The surface that the binder covers on TusB, a sulfurtransferase complex subunit from Acinetobacter, takes in several strands, their neighbouring loops and an adjacent helix. The binder is a 90-residue miniprotein. All structures and outcomes here come from computation, so each verdict reflects a predicted interface and not a measured affinity.

Target sequence: MLISTLFLIQSDYSSASTKLVQLQPLLQCSDSVVLMGDAVLHAQHDALQHVERLYVLDTDAALLTPQLPTHIQVISYAQFADICLAHTRCMSIK

Starting binder: NNEEEEEVKIMYFQLSENKTIKIVIKIRKSTATIYLYLIEGGEEELLDSVTIPRSKLRKAGLPALELYREVREGDEDAPSKFAEKVKKLQ

Predicted starting complex, target first:
Amino acid sequence: MLISTLFLIQSDYSSASTKLVQLQPLLQCSDSVVLMGDAVLHAQHDALQHVERLYVLDTDAALLTPQLPTHIQVISYAQFADICLAHTRCMSIK
Amino acid sequence: NNEEEEEVKIMYFQLSENKTIKIVIKIRKSTATIYLYLIEGGEEELLDSVTIPRSKLRKAGLPALELYREVREGDEDAPSKFAEKVKKLQ
Repeated sequence: MLISTLFLIQSDYSSASTKLVQLQPLLQCSDSVVLMGDAVLHAQHDALQHVERLYVLDTDAALLTPQLPTHIQVISYAQFADICLAHTRCMSIK
Repeated sequence: NNEEEEEVKIMYFQLSENKTIKIVIKIRKSTATIYLYLIEGGEEELLDSVTIPRSKLRKAGLPALELYREVREGDEDAPSKFAEKVKKLQ
């Protein structure tokens, strides 16, 4: 059975960079990342460069509107539920 | 003999330094059972369980997102609020 993890990045702006650097070596090709709240301001972070499935909730996307990176998918709450169910594990990072 | 296929999903939400919320979702052909655990000091305690129709499992996504946000804000009542919201889907 393949383990796929959805990481939920809840960190505040000042700590999120460190958390992303710590996460980077743990990411597998099957994993996905959701940036939440002020963490969305790190959408261009180098640690996320190779993440194929990078998500931002539509309620948070206003912070990114004119500069939204092309590899990020903006999702609704309903899509968030589908994405959670598509992974074997979800983990929050504070 | 139960030959029904069952799929398992697990979610972890850190509530505080020594408390983590673990949600186990067991998905069967027609139903899904959501188990809510508190992990404290390495021990798991079952807080609640709710069985809902499988077709309504997607509707539990908003309560799960609210749980996630409430846990980030340090709301210790977040697990019981989650259980109440999901029970409305029964």

Each design is made from and compared with the parent, the best design so far. Mutations are always in the binder, and target residues are identified as such.

## Design 1

Problem: What follows from M11I in the binder's first strand, together with L57D, R69Y and R72S in its first helix?

Solution: Computed binding goes down. Neither this design nor the starting binder can be placed reliably on the target, so contacts cannot explain the difference. The starting binder remains the parent.

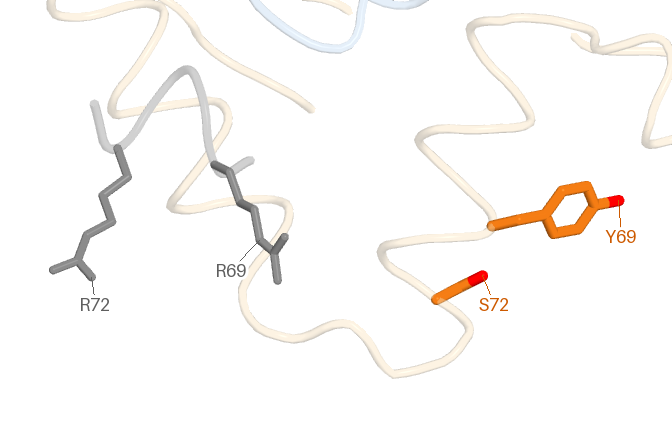
R72S and R69Y are shown with the old binder laid onto the new pose, old side chains gray and new ones orange; target residues, blue in close-ups, are too distant to appear. Throughout, dashed lines are the polar contacts of just the one model drawn; a bond that most other predictions lack is treated as absent in the text.

## Design 2

Problem: How does the binder fare with M11V in the strand and L65S, R69Y and R72L in the helix?

Solution: It is predicted to bind more weakly. Its position on the target is still uncertain, and no single mutation can be blamed. All four are dropped.

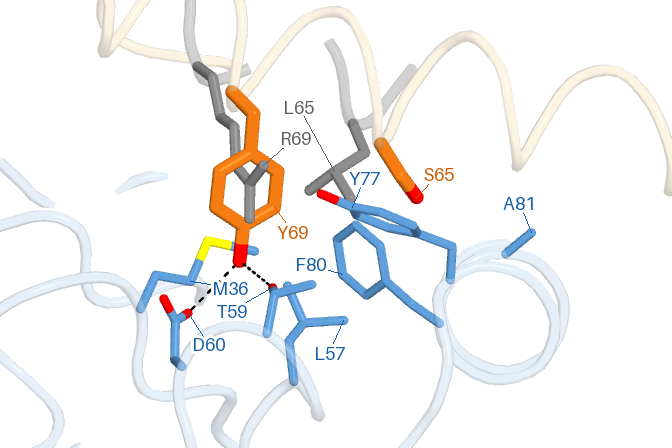
R69Y and L65S are shown with target M36, L57, T59, D60, Y77, F80 and A81.

## Design 3

Problem: I10D replaces a hydrophobic strand residue with an acidic one. What is the effect?

Solution: Computed binding goes up, and the binder now has a well-defined placement. The backbone of D10 hydrogen-bonds to the backbones of target T88 and C90, pairing strand with strand. Its side chain lies against target R89 and forms a salt bridge, which may help settle the strand in this sequence. I10D is carried forward.

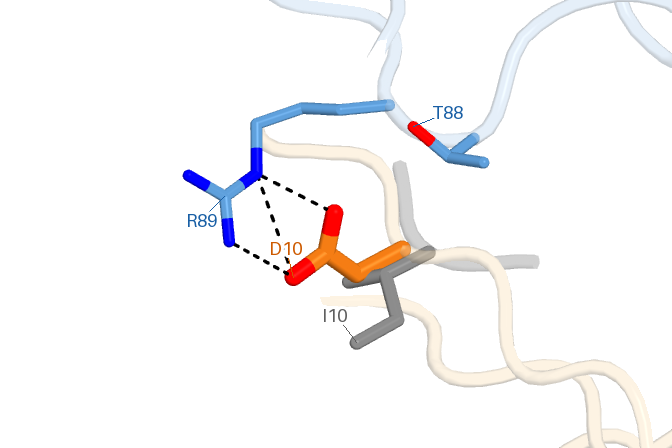
I10D is shown with target T88 and R89.

## Design 4

Problem: What happens when Y68V trades an aromatic ring in the helix for a small branched side chain?

Solution: The design is predicted to bind much more tightly. Y68 touches target L8, Q10, M36 and S92 and hydrogen-bonds to the backbone of that leucine. V68 keeps the nonpolar contacts with target L8 and M36 and has a backbone hydrogen bond to target Q10. Binder F13 also comes against target C90. The smaller residue plausibly lets helix and strand sit more comfortably. This design becomes the parent.

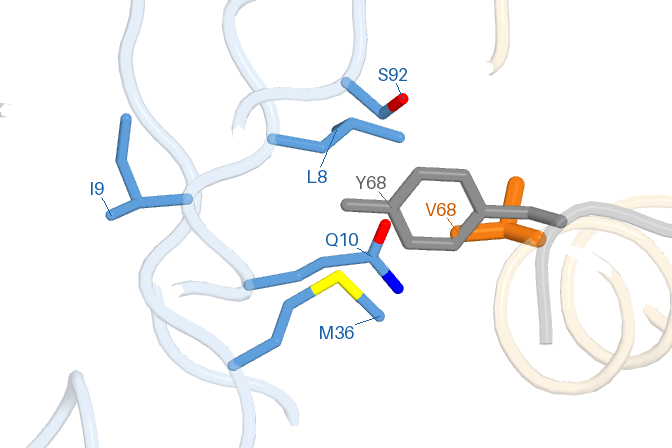
Y68V is shown with target L8, I9, Q10, M36 and S92.

## Design 5

Problem: R69W exchanges a positive charge in the helix for a bulky ring. Which way does the prediction move?

Solution: The mutation is expected to reduce affinity. R69 makes a hydrogen bond to target T59 and a salt bridge with target D60, whereas W69 rests on target M36. Binder L65 gains contact with target Y77, while D10 packs less against target R89. Here the new packing apparently fails to repay the lost polar bonds, and the parent stays.

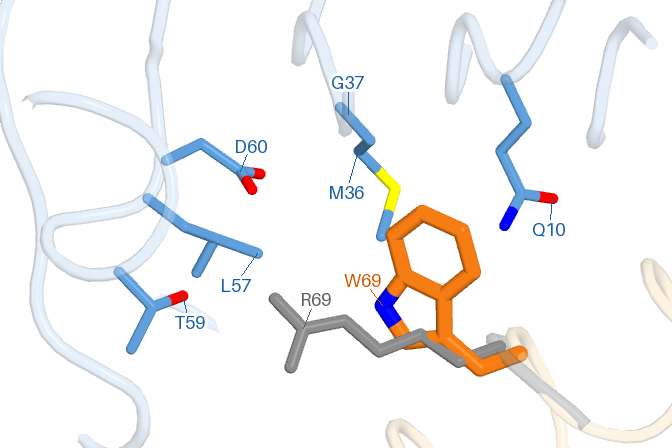
R69W is shown with target Q10, M36, G37, L57, T59 and D60.

## Design 6

Problem: Q14V puts valine in place of a polar strand residue. What results?

Solution: Computed binding falls sharply. Either residue makes a backbone hydrogen bond to target S92, so the local contact does not explain the drop. Elsewhere, binder F13 leaves target C90, and R72 loses its salt bridge with target D12 and its backbone hydrogen bond to target K94, suggesting a shift in how the binder sits. The parent is unchanged.

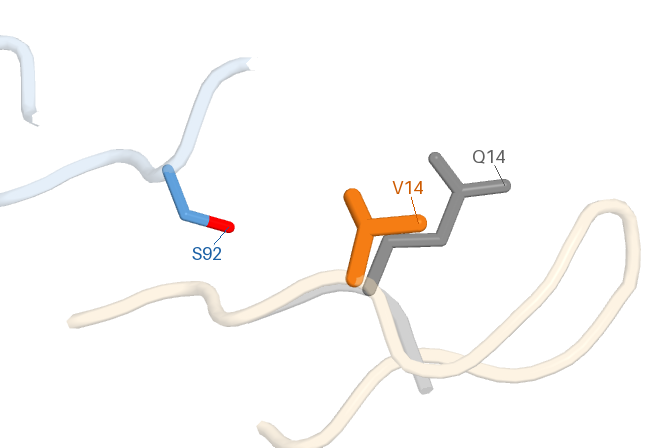
Q14V is shown with target S92.

## Design 7

Problem: What does enlarging an aromatic strand residue with Y12W do?

Solution: Predicted binding is about the same. Both residues lie against target R89 and pair through their backbones with target C90 and S92. W12 also reaches target M91, and binder L65 and R69 pick up contacts with target Y77, without a clear benefit. Backbone pairing may matter more here than ring size. Y12 is retained.

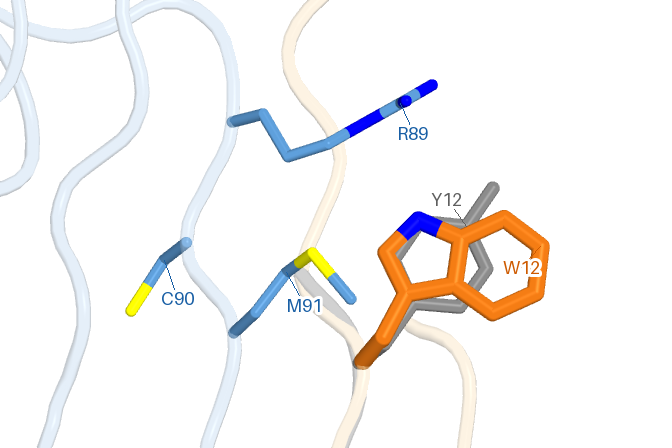
Y12W is shown with target R89, C90 and M91.

## Design 8

Problem: Q14R in the strand joins L62V, V68F and R69A in the helix. How does this compare with the parent?

Solution: It is predicted to bind far more weakly. R14 keeps the backbone bond to target S92, V62 still meets target Y77, and F68 adds target F80 to its contacts. However, A69 only grazes target Q10, giving up the bonds to target T59 and D60. Binder R72 loses its polar links to target Q10 and D12, and F13 leaves target C90. Lost polar bonds and renewed bulk at position 68 may both contribute. None of the mutations is kept.

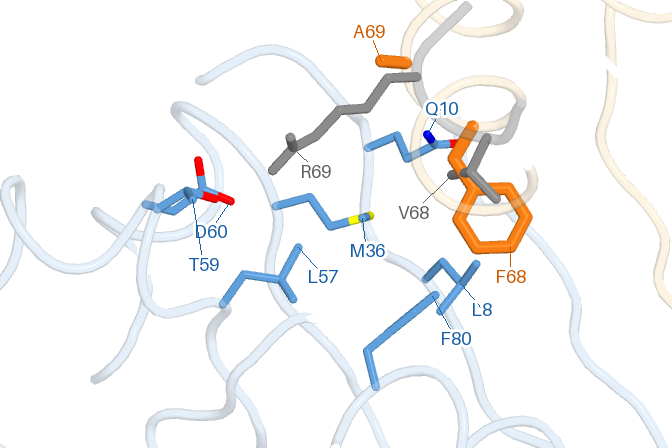
V68F and R69A are shown with target L8, Q10, M36, L57, T59, D60 and F80.

## Design 9

Problem: What comes of F13L in the strand with L62A, R69Q and R72L in the helix?

Solution: Computed binding goes down. L13 gives up target C90, and A62 has no stable contact to replace the one with target Y77. Q69 merely brushes target L57 and Y77, while L72 touches target Q10 and K94 without hydrogen bonding. The salt bridges to target D60 and D12 both vanish, a plausible cost that cannot be separated from the lost packing. The parent stands.

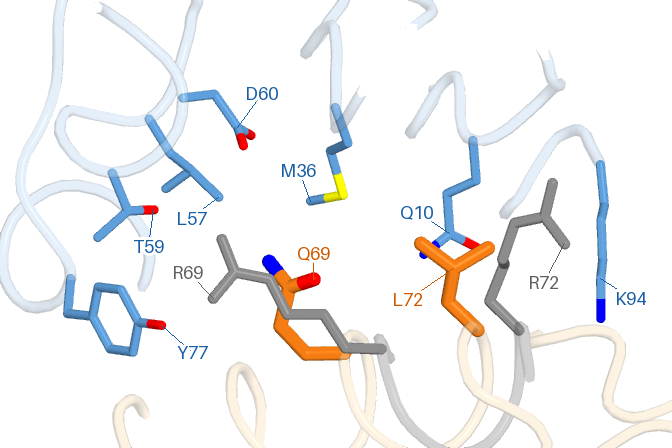
R72L and R69Q are shown with target Q10, M36, L57, T59, D60, Y77 and K94.

## Design 10

Problem: Y12P places proline in the strand. How does the binder respond?

Solution: The mutation is expected to reduce affinity greatly. Y12 pairs with the backbones of target C90 and S92, but with P12 the binder has no dependable placement. Proline lacks the amide hydrogen needed for such pairing and restricts the backbone, so it probably disrupts the shared sheet. It is discarded.

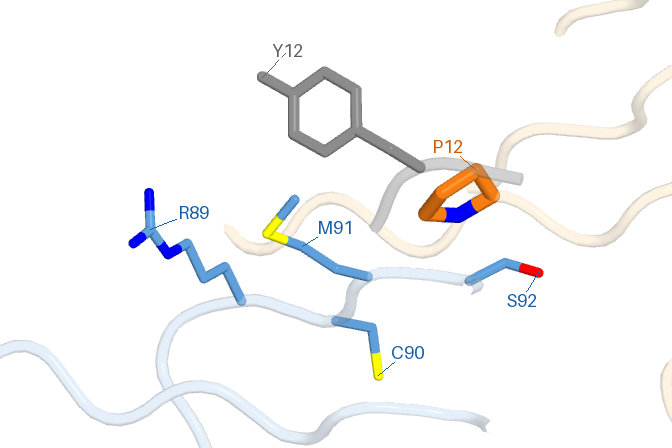
Y12P is shown with target R89, C90, M91 and S92.

## Design 11

Problem: M11I and Y12A alter the strand, and L65F and V68S the helix. What is the outcome?

Solution: Computed binding drops steeply, and the binder's position becomes uncertain. In the parent, M11 touches target C90, Y12 touches target R89, L65 meets target L57 and F80, and V68 meets target L8 and M36. Reshaping so much packing at once probably spoils the fit, though no mutation is isolated. All are dropped.

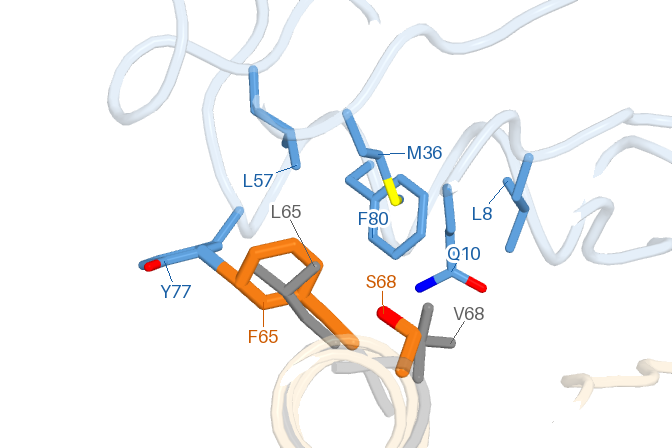
L65F and V68S are shown with target L8, Q10, M36, L57, Y77 and F80.

## Design 12

Problem: How do D10E, Y12V and F13N in the strand perform alongside R69L in the helix?

Solution: Much weaker binding is predicted. E10 and V12 preserve the backbone pairing, but E10 lacks the salt bridge to target R89 and V12 no longer touches that residue. N13 meets target S92 instead of C90, and L69 forfeits the bonds to target T59 and D60. Binder Q14, R58 and R72 lose interactions too. Pairing alone seems insufficient, and the parent stays.

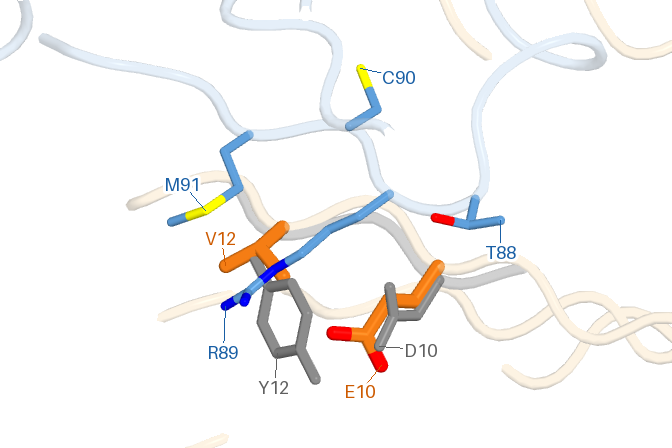
D10E and Y12V are shown with target T88, R89, C90 and M91.

## Design 13

Problem: R69D reverses a charge in the helix. What happens?

Solution: The change is expected to reduce affinity. D69 makes no lasting contact, and binder R72 loses its salt bridge with target D12. Aspartate cannot replace arginine's bridge to target D60 and may be repelled by it. New contacts from binder L65 and V71 do not compensate, so R69D is set aside.

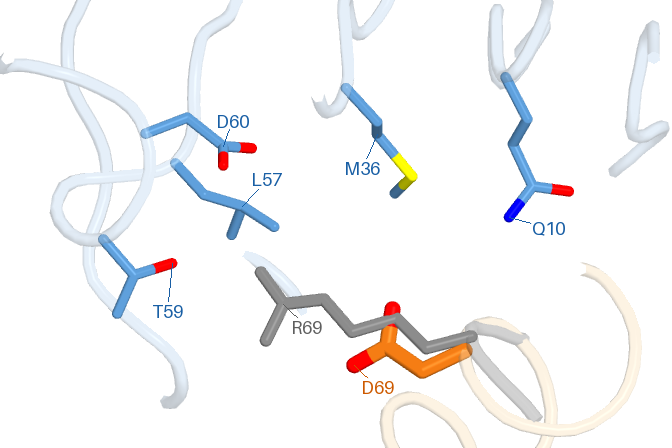
R69D is shown with target Q10, M36, L57, T59 and D60.

## Design 14

Problem: D10I, Q14V and L15Q in the strand are combined with R69W in the helix. What is predicted?

Solution: Computed binding goes up. I10 loses the salt bridge and packing with target R89 but still pairs with target T88 and C90. V14 and Q15 preserve backbone bonds to target S92 and K94. W69 exchanges the bonds to target T59 and D60 for packing against target Q10, M36 and G37. Binder L65 gains target Y77, while F13 leaves target C90 and V68 leaves target L8 and M36.

Q14V and R69W each lower computed binding alone, and D10I undoes an earlier gain, so context evidently matters. Tryptophan's broader contact here may help, but no mutation can be credited individually. All four pass into the new parent.

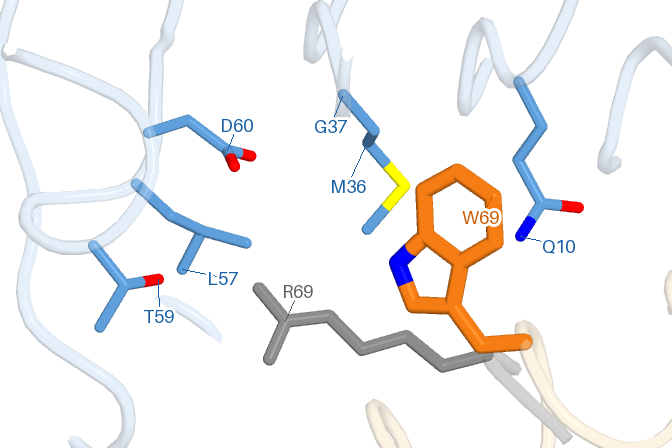
R69W is shown with target Q10, M36, G37, L57, T59 and D60.

## Design 15

Problem: What is the effect of making a helix position polar with L62Q?

Solution: Computed binding is essentially unchanged. Q62 rests against target Y77 as leucine does, and binder R72 regains its salt bridge with target D12. Glutamine's methylene groups may supply enough surface for the ring. The parent keeps L62.

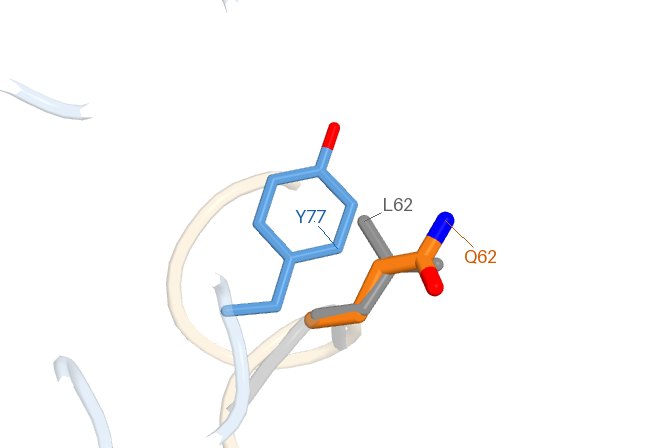
L62Q is shown with target Y77.

## Design 16

Problem: F13K replaces an aromatic strand residue with a charged one. How does it fare?

Solution: The design is predicted to bind far more weakly and can no longer be placed with confidence. F13 only skims target L8 and S92, so direct contacts explain little. The ring may support the binder's own fold, or lysine's charge may be costly near a nonpolar surface. F13 stays.

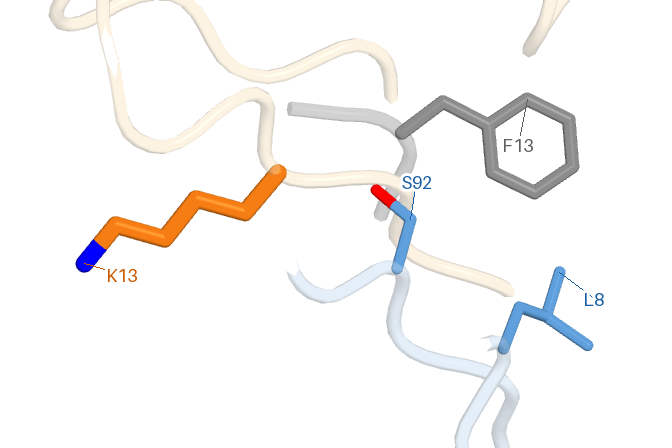
F13K is shown with target L8 and S92, the variant laid onto the parent's pose.

## What the predictions favor

Design 14 is the best overall, predicted to bind much more tightly than the starting binder. It carries Q14V, L15Q, Y68V and R69W, with position 10 back to isoleucine.

Final binder: NNEEEEEVKIMYFVQSENKTIKIVIKIRKSTATIYLYLIEGGEEELLDSVTIPRSKLRKAGLPALELVWEVREGDEDAPSKFAEKVKKLQ

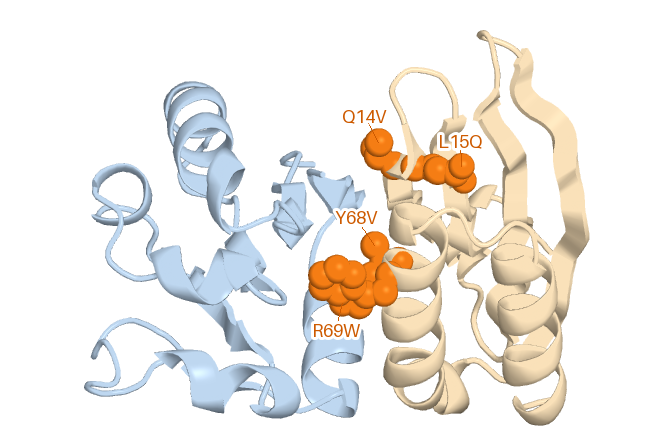
The whole final complex is shown with the target pale blue, the binder pale orange and side chains that differ from the start as orange spheres.

The predictions favor a binder strand that extends the target's sheet. Binder positions 10, 12, 14 and 15 make backbone hydrogen bonds along target T88, C90, S92 and K94. Position 10 accepts aspartate or isoleucine, depending on context, and position 12 accepts tyrosine or tryptophan. Alongside, K9 hydrogen-bonds to the backbones of target L85 and H87, and nonpolar M11 covers target C84 and C90.

On the binder's helix, they favor mostly nonpolar packing: L57 against target L85, L65 against target L57, Y77 and F80, and leucine or glutamine at 62 against target Y77. Compact valine in place of tyrosine at 68 gives the largest predicted gain from a single mutation. Arginines add polar links, R58 to target D82 and R72 to the backbone of target Q10. Position 69 suits either arginine reaching target D60 or, with the accompanying strand mutations, tryptophan over target Q10, M36 and G37.

The predictions disfavor proline at binder position 12, lysine at 13 and aspartate at 69. They also caution against judging a combination by its parts, since mutations that lower computed binding alone can belong to a set that raises it.